Fitting a nanobody to a DUF5615 protein

A surface that mixes greasy side chains, exposed backbone and charges poses a chemical problem: a binder must cover the nonpolar parts without stranding polar groups away from water. Here that surface belongs to a DUF5615 domain-containing protein from a Candidatus Pacearchaeota archaeon.

Target: MLKTKFLSDEDVDARLVKYLIKEGVDISYGEKGLNNSKLYSFACEENRAILTRDKDFLNTEFFSASNLPLILVLRIHPPELSKLKPKVLNFIKNLSEDKLRKTWELREEGAILVGT

Starting nanobody: QVQLQESGGGLVQAGGSLRLSCTVSGRSFRSNGMGWFRQAAGKGREFVAAMYWSLDITYHTDSVKGRFTISKDSAKNTMYLQMNSLKPEDTAVYYCAHARSFLDIRDPSAIDNWGQGTQVTVSS

Modelled complex:
């Protein structure tokens, strides 16, 4: 099992982040007001995957996943915690090399690879 | 880089109180783990308390629960350790600590940055 580290931006529910920490995920929770470019640069510098609700990260030409473990964009609507917890944890716990350096959308039906 | 500066140590009678302060600077310390360790004479550094700065998650070692409280003042970039009902066995050098991986905050070998330490002496 890969031990991928995560950085969550502030738009992710803090209760989800606390749950992931409790389940043994190494995840940093971003500070308020950090713009997307600064968040991305920090994630690359710290070698952390990005966990976000911000659809801007789906633009793979602007936010390339080649410089960090991966980008995971949450697209579950409504963002009910009871749905988010198992889906996000399952994605993280079942990571394999083939998912690295890619951008993923996490929807109710599963994780969807975003084009390169 | 995170930089740490402790203050507030001193000599106190058993049953007394002290508040330790740790002023923190550097990037992204707020998204990481911060903590307090102590080292009694002739012993290794042992975990006392920790907090996940941005999420207000706190841990205390069993021997200090109910007596010590970790807290912060984000406006001053300062972490505190309020120590009440002090006992002679609490005598140690107290260190402020920072770790990028909060999961490892209890392990002194995994600490990324240490303060200089401040002496706390509790007389009987």

All structures and outcomes are computed, not measured. Numbering is sequential along each chain, with no antibody scheme. Every mutation is in the binder, and each variant is built on and compared with the incumbent, the best design so far.

1. Problem: Characterise the predicted effect of Y52N on binding. Solution: Favourable; binding improves. In CDR2, Tyr52 lies against target Ile21 and hydrogen-bonds to the backbone of target Ile27 and Tyr29. Asn52 only grazes Ile21, but binder Ser54 now rests on target Tyr29. Removing the ring may let the loop settle better. This variant becomes the incumbent.

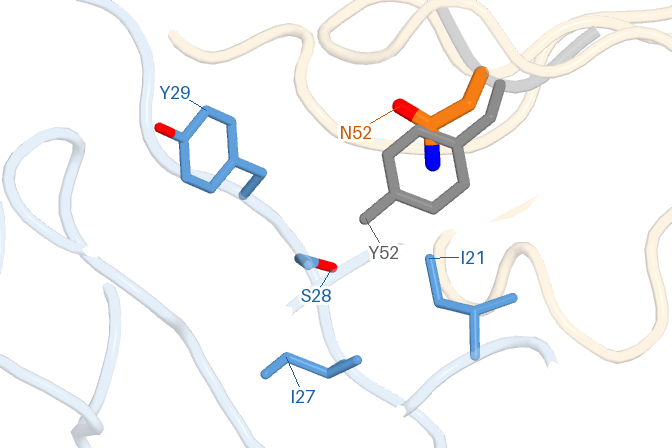
Y52N near target Ile21, Ile27 and Tyr29, with the old side chain gray, the new one orange and target residues blue. The close-ups each come from a single predicted structure, whose polar contacts are dashed; a bond that most other predictions lack is treated as absent in the text.

2. Problem: What do S54E and F102L do to predicted affinity? Solution: They reduce it sharply. In the incumbent, Ser54 meets target Tyr29 and Phe102, in CDR3, covers target Ile21. The variant has no reliable pose. A new charge near target Glu31 or the lost aromatic ring could be responsible.

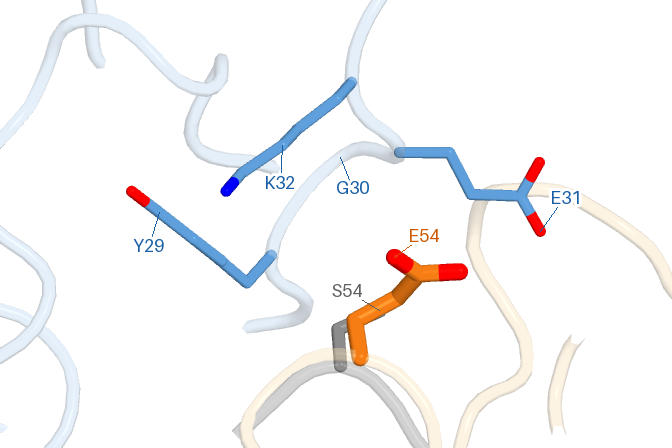
S54E overlaid on the earlier pose, near target Tyr29, Glu31 and Lys32.

3. Problem: How should the F29Y, S31N variant rank in predicted binding? Solution: About level with the incumbent, which stays. In CDR1, Phe29 skims target Glu31 and Phe42; its replacement makes no lasting contact. Ser31's hydrogen bond to the target Tyr29 backbone gives way to one from Asn31's backbone to target Ser28, and binder Ile57 leaves target Lys18. These changes may offset one another.

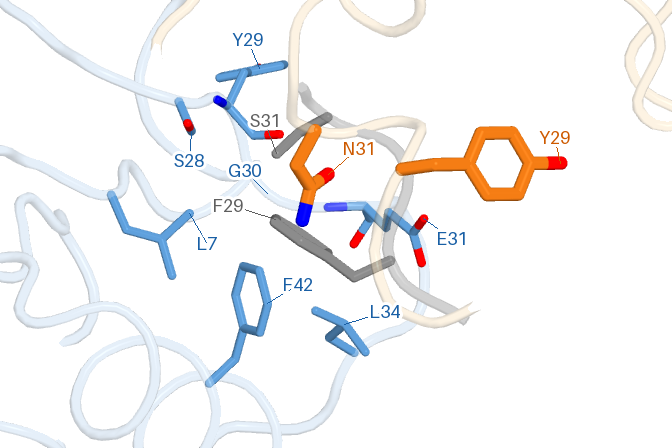
S31N and F29Y near target Ser28, Tyr29, Glu31 and Phe42.

4. Problem: Would S54V be expected to disrupt binding? Solution: No, binding looks essentially undisturbed. Val54 keeps serine's contact with target Tyr29 and reaches target Glu31. Binder Arg30 gains target Phe42, while binder Asn32 meets target Ser28 and bonds to the Tyr29 backbone. Extra contacts bring no clear benefit, and the mutation is not kept.

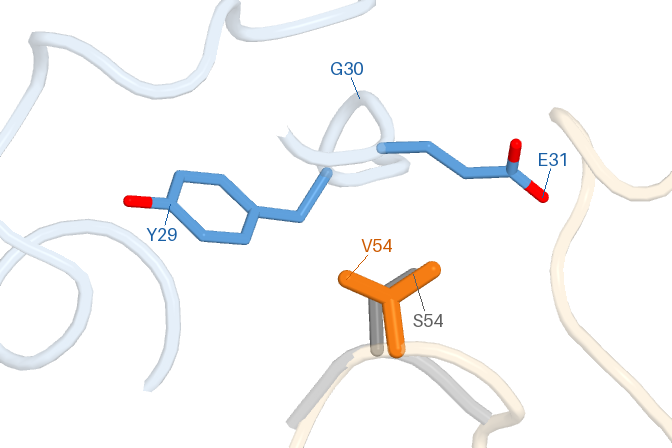
S54V beside target Tyr29, Gly30 and Glu31.

5. Problem: Up, down or flat: where do F29Y and S31H send predicted binding? Solution: Roughly flat, so neither is kept. This time the binder's new tyrosine nestles against target Leu7, Phe42 and Glu46, whereas His31 loses serine's backbone partner and finds no other. The gain may balance the loss, or both may matter little.

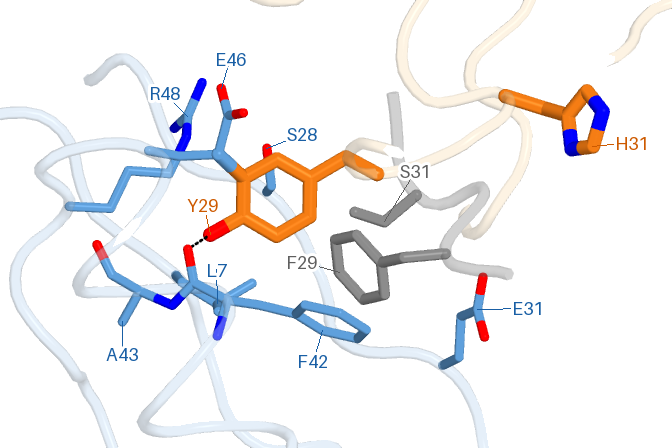
F29Y and S31H near target Leu7, Phe42 and Glu46.

6. Problem: Characterise the predicted effect of S54A with I57E. Solution: Strongly unfavourable. Ser54 ordinarily touches target Tyr29 and Ile57 leans on target Lys18, but no trustworthy pose emerges here. Since position 54 tolerates valine, I57E is the likelier culprit: isoleucine probably uses lysine's hydrocarbon stem, which glutamate suits poorly despite its opposite charge.

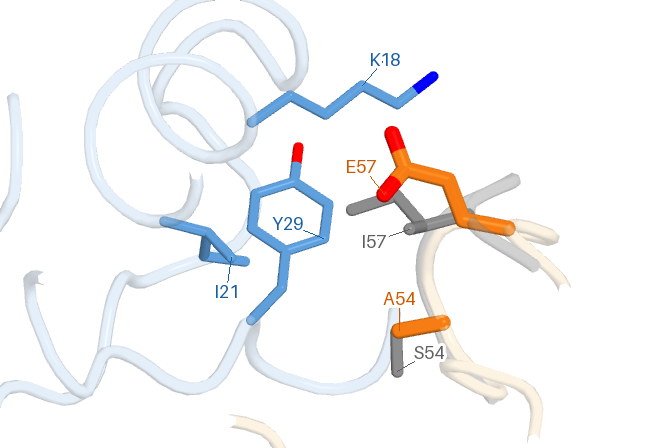
I57E and S54A near target Lys18, Ile21 and Tyr29.

7. Problem: What do S28T and D56G do to modelled affinity? Solution: They lower it greatly, leaving no dependable pose. Binder Ser28 only brushes target Glu31, and Asp56 only brushes target Lys18. Such faint contacts do not explain the result; glycine might loosen CDR2.

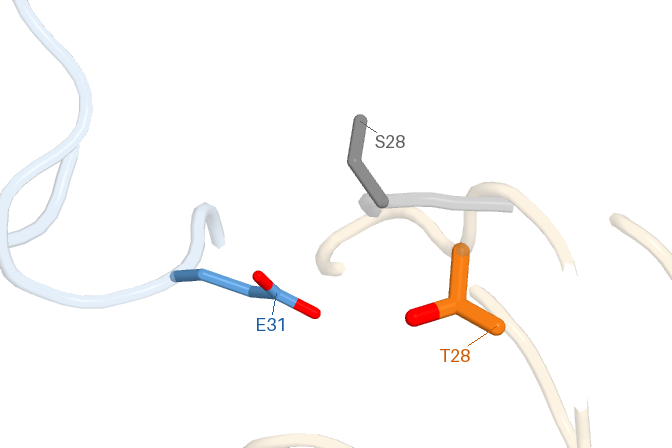
S28T overlaid on the earlier pose, near target Glu31.

8. Problem: Where should the N52K, L55M variant rank in predicted binding? Solution: Far below the incumbent. Asn52 is marginal beside target Ile21, while Leu55 sits among target Ala14, Lys18 and Tyr29. The variant cannot be placed with confidence. Either a charge near this nonpolar patch or the loss of leucine's branched shape could account for that.

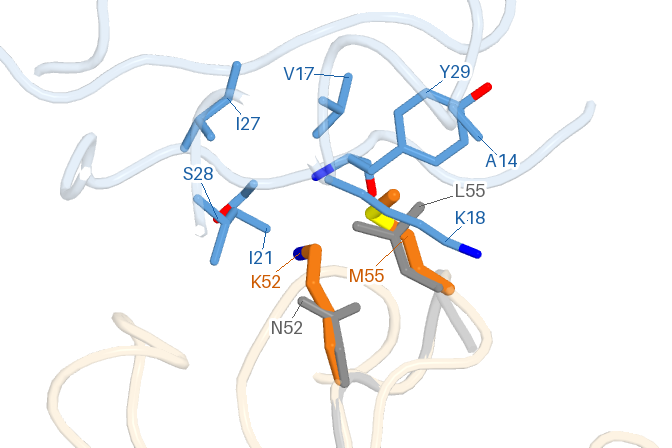
L55M and N52K overlaid on the earlier pose, near target Ala14, Lys18, Ile21 and Tyr29.

9. Problem: Would S28Q with L55F be predicted to disrupt binding? Solution: Yes, severely. Gln28, like serine, hardly reaches target Glu31. Phe55 retains target Ala14 and Lys18 and adds Val17 and Ile21, but leaves target Tyr29, as does binder Ser54. Binder Arg30 picks up that tyrosine, and Ile57 reaches target Lys22. The larger ring may unseat CDR2, although S28Q cannot be cleared.

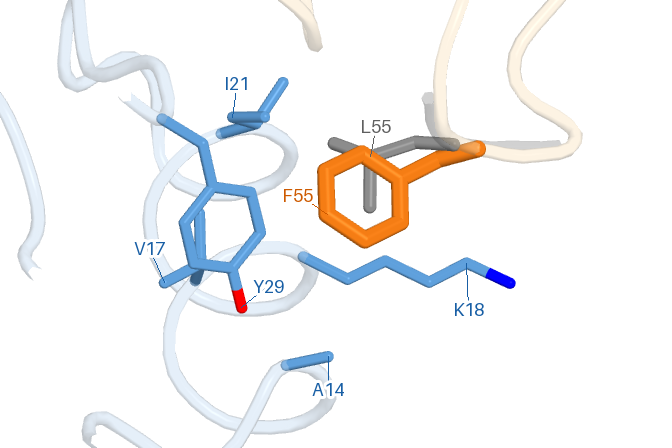
L55F near target Ala14, Val17, Lys18, Ile21 and Tyr29, with the old binder overlaid on the new pose.

10. Problem: Up, down or flat: how do S31P and R100S affect predicted binding? Solution: Up. Pro31 gives up serine's bond to the target Tyr29 backbone. Ser100, in CDR3, loses arginine's packing and salt bridge with target Glu46 but preserves the backbone hydrogen bond to target Arg48. The pose shifts, and binder Arg30 takes over the Glu46 salt bridge, also lying against target Phe42 and hydrogen-bonding to target Ser28. Arg30 may serve this patch better, though neither mutation can be credited alone. Both carry forward.

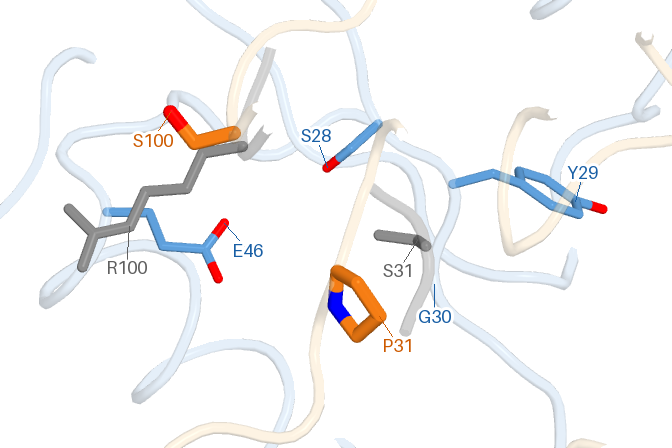
R100S and S31P near target Ser28, Tyr29 and Glu46.

11. Problem: Characterise the predicted effect of L55M alone. Solution: Binding suffers badly. Replacing the leucine that fits among target Ala14, Lys18 and Tyr29 leaves no credible pose. Methionine is also hydrophobic but is unbranched and flexible, so shape appears to matter. This mutation could also explain variant 8.

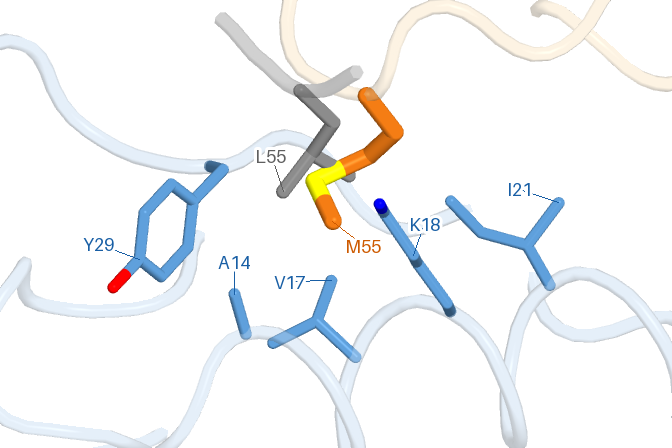
L55M near target Ala14, Lys18 and Tyr29.

12. Problem: What do L55G and S101T do to computed affinity? Solution: They reduce it steeply, and the pose becomes uncertain. Glycine removes the side chain serving target Ala14, Lys18 and Tyr29, which is plausibly damage enough. Threonine also adds a methyl where Ser101 hydrogen-bonds to target Asp26, at unknown cost.

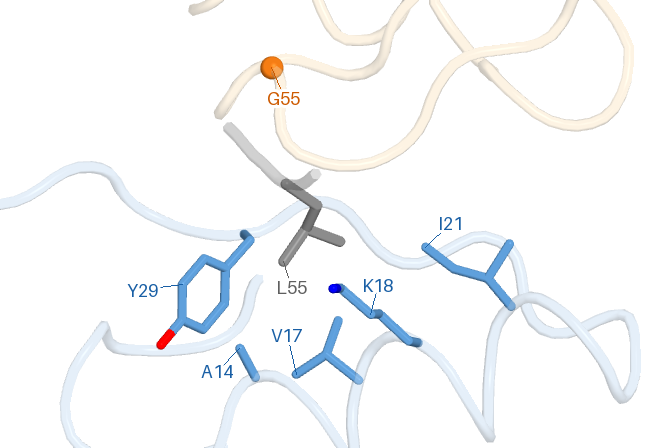
L55G overlaid on the earlier pose, near target Ala14, Lys18 and Tyr29.

13. Problem: How should the I57Q, S101N variant rank in predicted binding? Solution: Far below the incumbent, without a convincing pose. Glutamine makes the contact with target Lys18 more polar, and asparagine replaces the short hydroxyl that reaches target Asp26. Either change could spoil the fit.

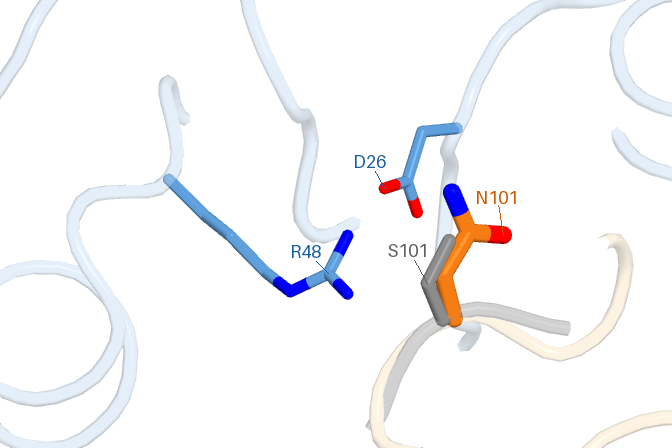
S101N overlaid on the earlier pose, near target Asp26 and Arg48.

14. Problem: Would D104G with A110G be expected to disrupt binding? Solution: No, it enhances binding. Neither CDR3 position touches the target consistently, before or after, so contacts offer no explanation. Glycines may help the loop adopt a suitable shape, or removing a negative charge may help near target Asp26. The variant becomes the incumbent.

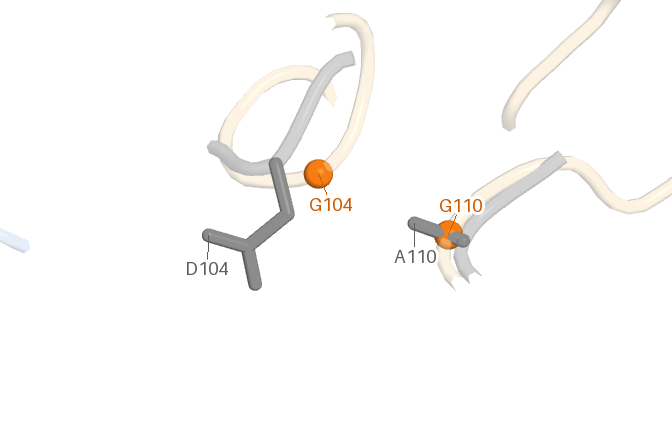
D104G and A110G, with no target residue close enough to draw.

15. Problem: Up, down or flat: where do F102L and L103I send predicted binding? Solution: Far down, with no reliable pose. Phe102 covers target Ile21, and Leu103 lies along the target loop of Gly24, Val25 and Asp26. Both replacements stay hydrophobic but change shape. F102L also appears in variant 2, making it a suspect, though it is never tested alone.

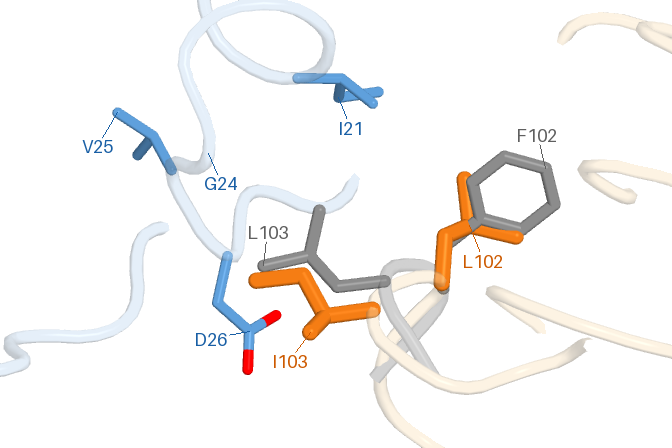
L103I and F102L overlaid on the earlier pose, near target Ile21, Gly24, Val25 and Asp26.

16. Problem: Characterise the predicted effect of S54V with I57L. Solution: Strongly unfavourable. In this incumbent, Ser54 both touches target Tyr29 and hydrogen-bonds to its backbone. Val54 contacts target Tyr29 and Glu31 but has no hydroxyl, and binder Asn32 bonds to that backbone instead. Leu57 still meets target Lys18. S54V is neutral in variant 4, so either I57L hurts or the serine now matters more.

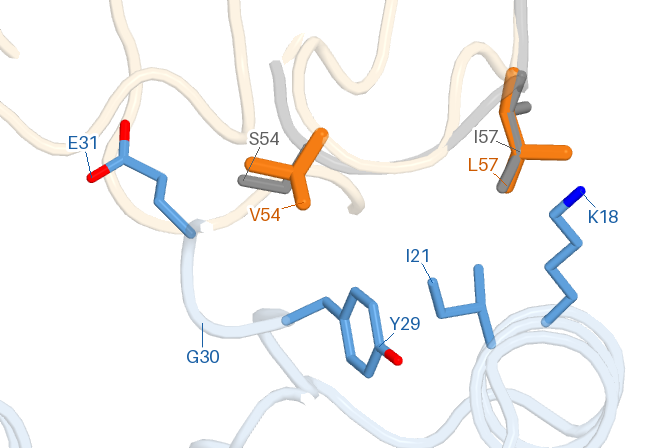
S54V and I57L near target Lys18, Tyr29 and Glu31.

17. Problem: What do I57L and I111V do to predicted affinity? Solution: They reduce it greatly. Leu57 stays on target Lys18, and position 111, in CDR3, remains without a lasting target contact. Yet binder Ser54 loses target Tyr29, and Ser100 loses its bond to target Arg48, while binder Asn32 engages target Ser28 and Tyr29. Shared with variant 16, I57L is the natural suspect, perhaps because altered branching repositions CDR2.

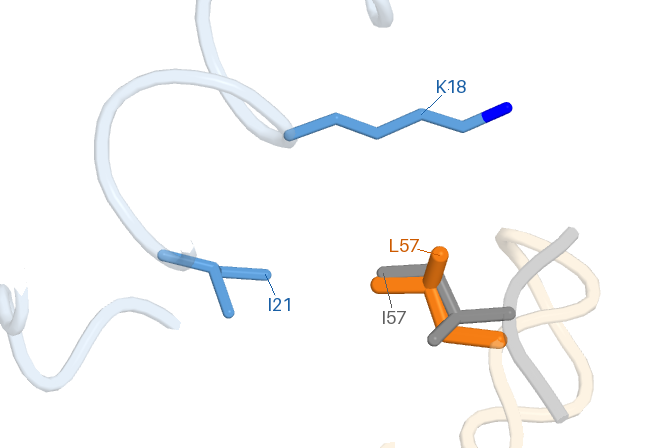
I57L beside target Lys18 and Ile21.

The best design is variant 14, carrying Y52N, S31P, R100S, D104G and A110G. It has a confidently modelled interface and is predicted to bind far better than the start.

Final nanobody: QVQLQESGGGLVQAGGSLRLSCTVSGRSFRPNGMGWFRQAAGKGREFVAAMNWSLDITYHTDSVKGRFTISKDSAKNTMYLQMNSLKPEDTAVYYCAHASSFLGIRDPSGIDNWGQGTQVTVSS

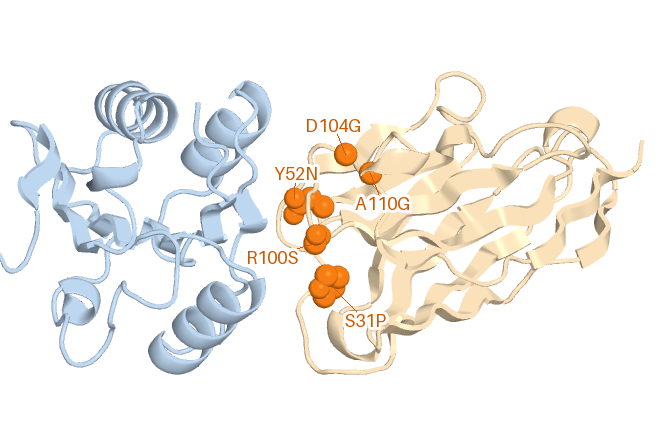
The final complex, with the target pale blue, the binder pale orange and side chains that differ from the start as orange spheres.

For this target, the predictions favour closely fitted hydrophobic side chains on and around its Ala14 to Ile21 helix: binder Leu55 among target Ala14, Lys18 and Tyr29, Ile57 on target Lys18, Phe102 on target Ile21, and Leu103 along the following loop. Only for Leu55 does a single mutation demonstrate the preference.

They also favour small polar partners: binder Ser54 at the target Tyr29 backbone, Ser101 at target Asp26, Asn32 against target Ser28, and the Ser100 backbone at target Arg48. Binder Arg30 supplies a long cationic side chain across target Leu7 and Phe42 to Glu46, despite the like charge of target Arg48 nearby. Asparagine is preferred to tyrosine at binder position 52, and glycines at 104 and 110 help as a pair.

Avoid seemingly conservative swaps at binder positions 55, 57, 102 and 103, be wary of new charges in CDR2, and do not assume that more contacts mean stronger predicted binding.